Q: The target is L-fuculose phosphate aldolase from Bacteroidota, with this sequence: MIVHPIPEEEITGFIHWAHEAERLGLVLCSSGNMSHRFDDEHMLISASGSWLGQLEESQIAFLRTGSGEILNGKKASGESAMHRAIMTCRPDIDTILHFQSPAATTLACMDIVPDYNVIIEIPVYIGKISYVPFIMPGSQMLAEAVAAEMTESSIVQMRNHGQVVCGSGYAGTIQKAAFFELACSIILQSNLRAKPIPDGGIQLLKHYNYLNK

The starting minibinder has this sequence: MRRFPAPKSSEFFIDEDGNYAERLRYLIPRGDEDDFREMVREYLEDDPFIEYEVEFEESDDDGYVIADLLMRYLK

Every structure and binding outcome here comes from prediction, not measurement.

In the first design, is the binder's Ala6→Ser/Pro7→Asn/Lys8→Met enhancing, neutral or detrimental for affinity?

A: Strongly detrimental, by prediction. In the starting binder, loop residue Ala6 meets the target's Val132, Ala145 and Glu149, Pro7 rests on target Pro133 and Ile135, and Lys8 grazes Pro133. The variant cannot be placed reliably. Losing proline's rigidity may matter, but no swap is isolated.

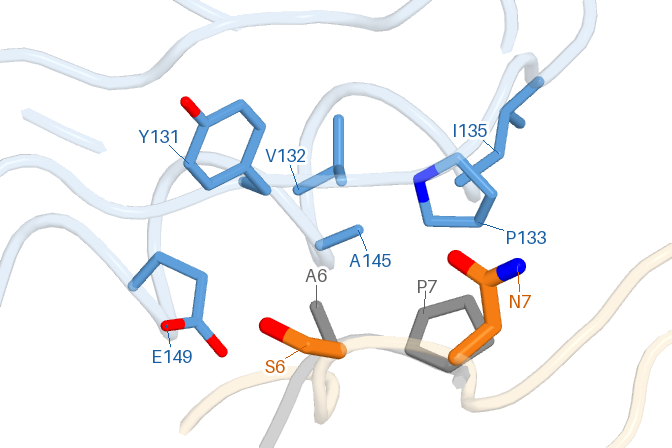
Ala6→Ser/Pro7→Asn is overlaid on the earlier pose near target Pro133, Ile135 and Glu149, with old side chains gray, new ones orange and target residues blue. Dashes in these pictures mark polar contacts in a single prediction; only those that persist from model to model count as bonds in the text.

Q: Is the interaction likely to be reinforced by Met1→Asn?

A: No, it is predicted to stay about the same. Neither residue holds a target contact from the binder's N-terminus, and the starting design remains the running best.

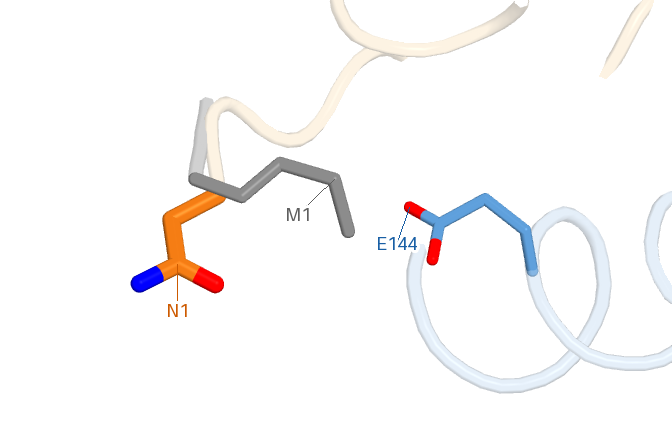
Met1→Asn is shown with target Glu144.

Q: Is Phe12→Met a gain-of-affinity swap?

A: No, it reduces predicted affinity. Phe12, on the binder's first strand, lies against target Phe134. Methionine keeps that contact, and binder Glu22 gains packing against target Ile135 and Met136. A flexible chain may suit Phe134 less well than a flat ring does.

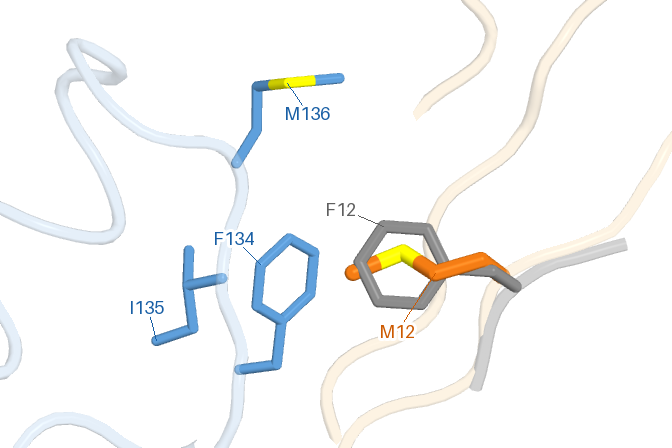
Phe12→Met is shown with target Phe134, Ile135 and Met136.

Q: How would you classify Phe12→Leu?

A: Detrimental to modelled affinity. Leucine loses steady contact with target Phe134, and binder Leu24 comes off target Met141. New contacts from binder Glu22 to target Ile135 and binder Tyr73 to target Met136 apparently do not compensate.

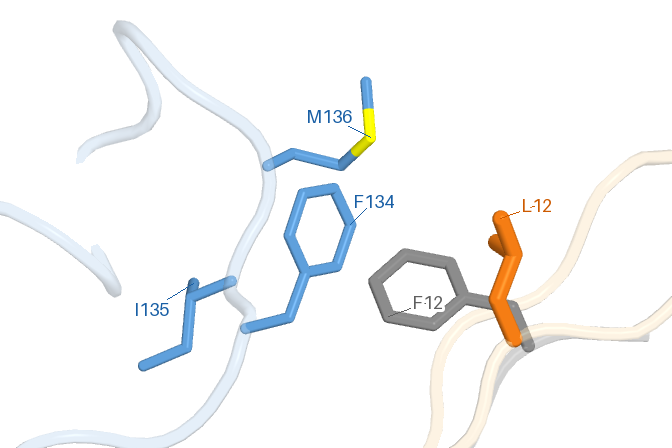
Phe12→Leu is shown with target Phe134, Ile135 and Met136.

Q: Is Ser10→Leu/Tyr26→Asp/Met71→Ala likely to strengthen the interaction?

A: No, it is expected to weaken it greatly, and no dependable binding arrangement emerges. Binder Ser10 originally sits against target Pro133 and hydrogen-bonds to the backbone of Phe134, which leucine's side chain cannot do. Binder Met71 and, marginally, Tyr26 touch target Met141, so their swaps also remove nonpolar surface there. Any of these could contribute.

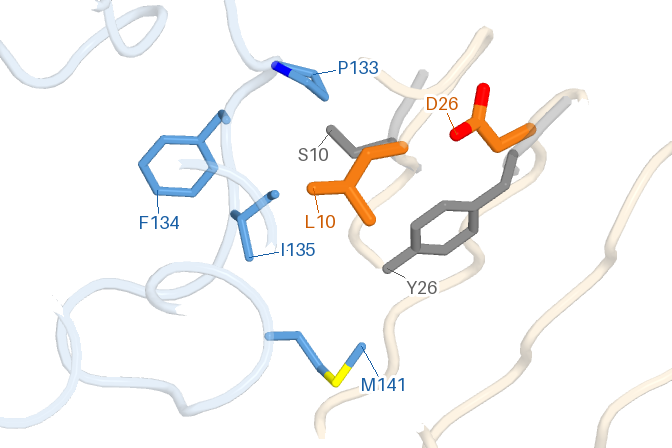
Ser10→Leu/Tyr26→Asp is overlaid on the earlier pose near target Pro133, Phe134 and Met141.

Q: Does Leu24→Arg/Tyr43→Lys/Leu69→Ile gain affinity?

A: No, predicted affinity falls sharply. All three original binder residues touch target Met141, and Tyr43 also meets target Gln140 and hydrogen-bonds to Glu144. The variant has no trustworthy placement. Two new charges around a hydrophobic methionine are a plausible cause, though their effects are not separated.

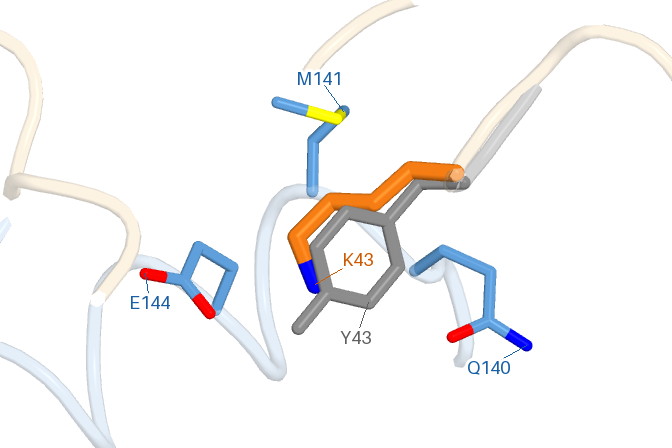
Tyr43→Lys is overlaid on the earlier pose near target Gln140, Met141 and Glu144.

Q: Is Pro7→Asp/Tyr26→Trp/Leu44→Ile enhancing, neutral or detrimental?

A: Highly detrimental in the prediction, so the start is still the running best. Aspartate brings charge to where binder Pro7 meets the target's nonpolar Pro133 and Ile135, while the other swaps reshape side chains near target Met141. Without a credible modelled complex, the cause stays uncertain.

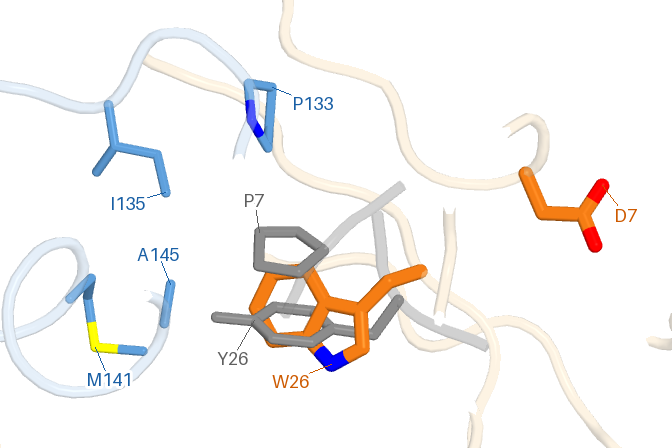
Pro7→Asp/Tyr26→Trp is overlaid on the earlier pose near target Pro133, Ile135 and Met141.

Q: Is binding likely to be reinforced by Phe12→His?

A: Yes, it is predicted to be reinforced, and His12 enters the running best. Histidine keeps the contact with target Phe134, perhaps helped by a ring that is still flat but smaller and more polar. Binder Glu22 gains contact with target Ile135, but it also does so with methionine and leucine, so that alone cannot explain the gain.

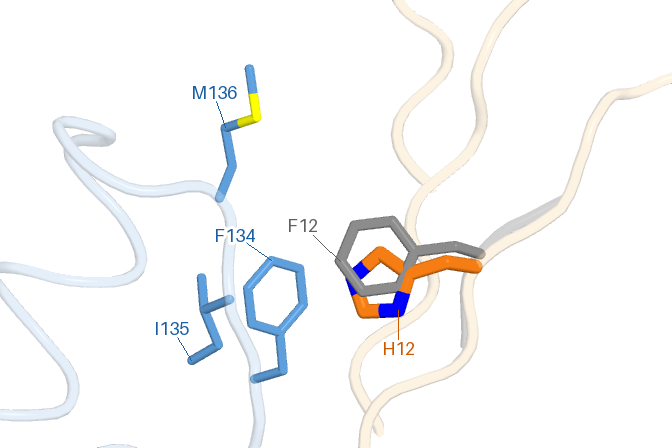
Phe12→His is shown with target Phe134, Ile135 and Met136.

Q: Is Ser9→Glu a gain-of-affinity swap?

A: No, computed affinity is essentially unchanged. Either residue on the binder's first strand only brushes target Pro133, and the swap is not kept.

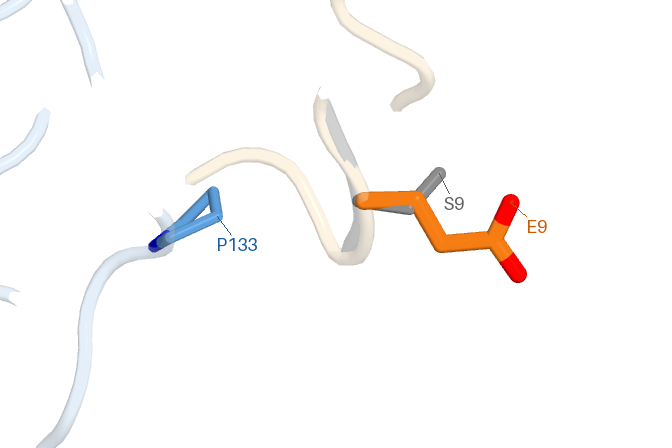
Ser9→Glu is shown with target Pro133.

Q: How would you classify Phe4→Leu/Ser9→Glu/Tyr43→Leu?

A: Enhancing, by prediction, and all three swaps carry forward. On the binder's helix, Leu43 keeps contact with target Met141 and Glu144 but gives up tyrosine's Gln140 contact and hydrogen bond to Glu144. Binder positions 4 and 9 stay peripheral, and Ala6 loses its backbone hydrogen bond to target Glu149. These contacts do not explain the gain. Ser9→Glu is neutral alone, which points toward the leucines without singling out either.

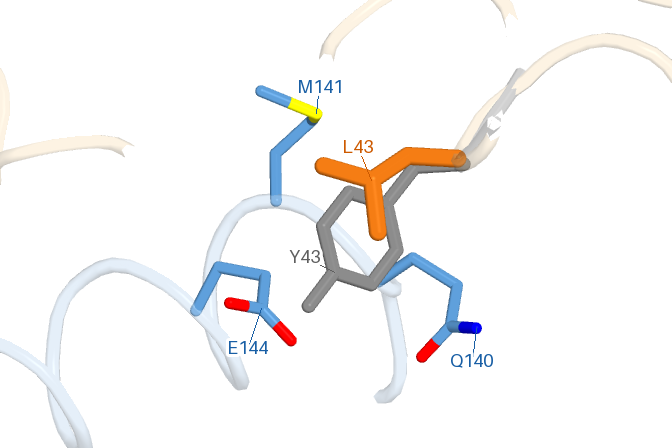
Tyr43→Leu is shown with target Gln140, Met141 and Glu144.

Q: Is Ala6→Trp/Ser10→Leu/Glu22→Val likely to reinforce the interaction?

A: No, it is predicted to undermine it severely, leaving no reliable docking. Tryptophan may be too bulky where binder Ala6 fits against target Ala145 and Glu149. The other swaps remove the polar groups that hydrogen-bond to the target backbone at Phe134 and Met136. Their individual shares are unknown.

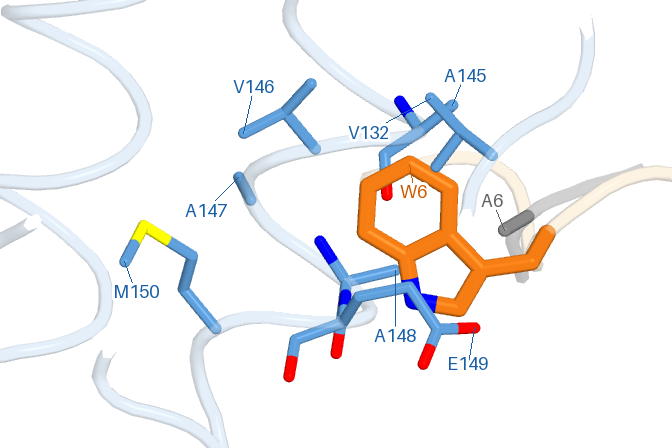
Ala6→Trp is overlaid on the earlier pose near target Val132, Ala145 and Glu149.

Q: Does Leu43→Lys gain affinity?

A: No, predicted affinity is about the same, so Leu43 stays. Lysine loses target Met141 but reaches Gln140 and forms a salt bridge with Glu144. The charge pair may roughly offset the lost hydrophobic contact.

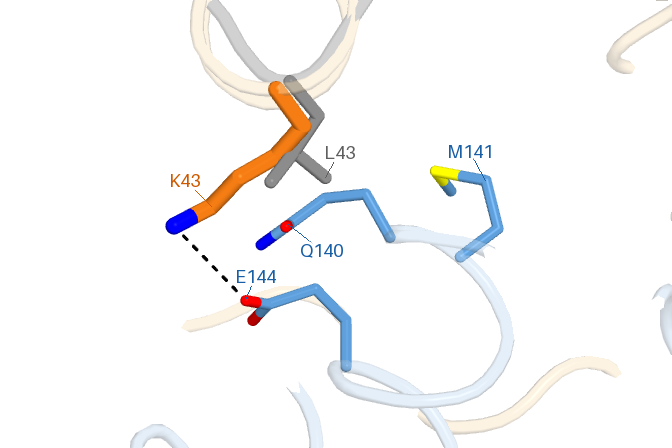
Leu43→Lys is shown with target Gln140, Met141 and Glu144.

Q: Is Arg3→Val/Leu4→Ser/Ser10→Leu enhancing, neutral or detrimental?

A: Very detrimental to computed binding, with no convincing pose. Valine cannot reproduce binder Arg3's salt bridge to target Glu144, nor leucine Ser10's hydrogen bond to target Phe134, while Leu4 has only glancing contacts to lose. Every design containing Ser10→Leu fares badly, but it always comes with other swaps.

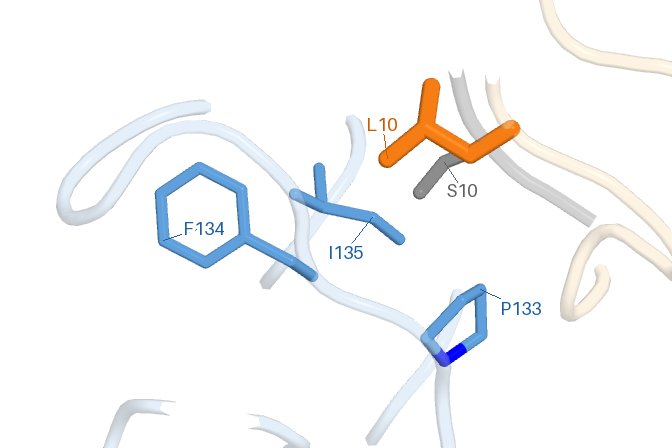
Ser10→Leu is overlaid on the earlier pose near target Pro133, Phe134 and Ile135.

Q: Is the interaction likely to be reinforced by Ser10→Gln?

A: No, it is expected to be greatly undermined. This swap alone leaves the binder without a reliable placement. Glutamine can form hydrogen bonds, so polarity seems insufficient. Serine's small size probably lets it fit against target Pro133 while reaching the Phe134 backbone, which would also fit the leucine results.

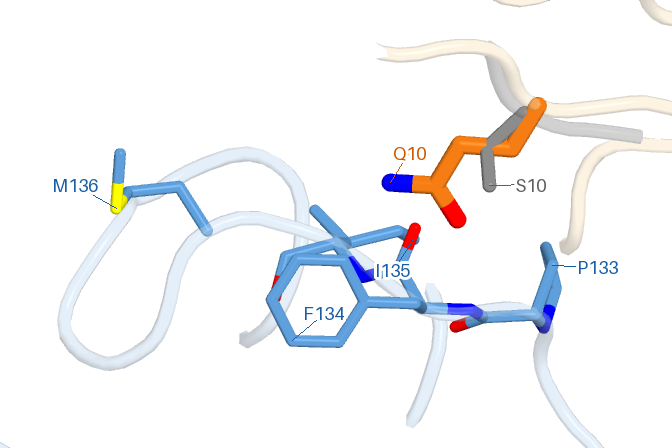
Ser10→Gln is overlaid on the earlier pose near target Pro133, Phe134 and Ile135.

Q: Is Met39→Arg a gain-of-affinity swap?

A: Yes, predicted affinity improves, and Arg39 joins the running best. Met39, on the binder's helix, has no persistent target contact by this stage, whereas arginine forms a salt bridge with target Glu144. Binder Arg3 also gains packing against target Glu144 and Ala147, and binder Leu4 gains a backbone hydrogen bond to Glu144. The added charge pair may help settle this region.

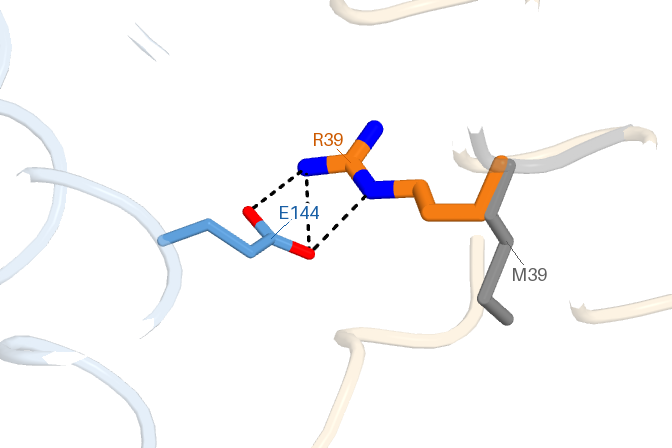
Met39→Arg is shown with target Glu144.

Q: How would you classify His12→Ile?

A: Detrimental to predicted affinity, so His12 stays. Isoleucine still touches target Phe134, but binder Glu22 loses its packing against target Ile135. Like methionine and leucine, isoleucine lacks a ring, which supports a preference for flat aromatic side chains here.

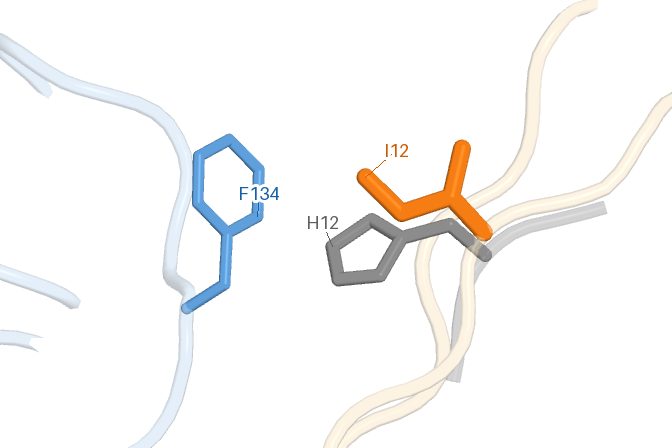
His12→Ile is shown with target Phe134.

Q: Is Glu55→Ser likely to strengthen binding?

A: No, modelled binding is left much as it is. Neither residue engages the target from the binder's third strand, and the swap is dropped.

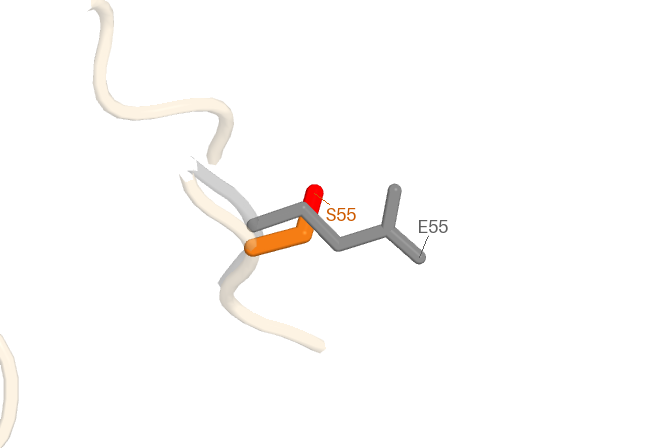
Glu55→Ser is shown with no target residue close enough to draw.

Q: Does Phe49→Gly gain affinity?

A: No, expected affinity hardly changes. This binder loop position has no lasting target contact before or after, and the running best stands.

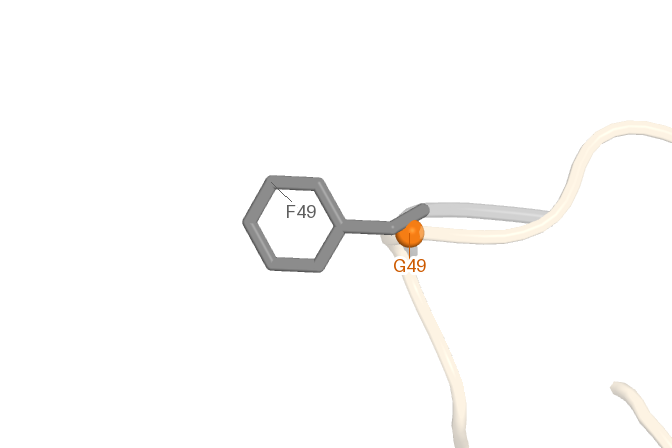
Phe49→Gly is shown with no target residue close enough to draw.

Q: Which design is best overall?

A: The one carrying Phe4→Leu/Ser9→Glu/Phe12→His/Met39→Arg/Tyr43→Leu. It is predicted to bind far better than the start, with a confidently modelled interface. Its sequence is: MRRLPAPKESEHFIDEDGNYAERLRYLIPRGDEDDFRERVRELLEDDPFIEYEVEFEESDDDGYVIADLLMRYLK

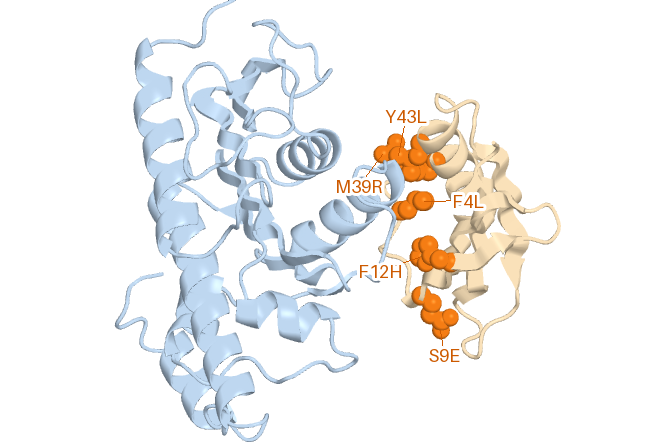
The final complex shows the target in pale blue, the binder in pale orange and side chains that differ from the start as orange spheres.

Q: What does this target want from a binder?

A: Along the target loop from Pro133 to Met136, the predictions favor a small hydrogen-bonding serine at binder position 10 and a ring at 12, with histidine ahead of phenylalanine. Binder Pro7 and Glu22 also hold this loop, and Ala6 fits against the neighboring target helix, though none of these three is swapped alone.

Around target Met141, the favored design keeps a hydrophobic cluster of binder Leu24, Leu43, Leu44, Leu69 and Met71, although position 43 also tolerates lysine. At target Glu144, the predictions favor positive charge, with binder Arg39 joining Arg3.

They argue against larger residues at position 10 and nonaromatic ones at 12. Less certainly, since the evidence comes from combined swaps, they also discourage bulk at 6 and charge at 7 or 24. The single swaps at binder positions 1, 9, 49 and 55 make little predicted difference.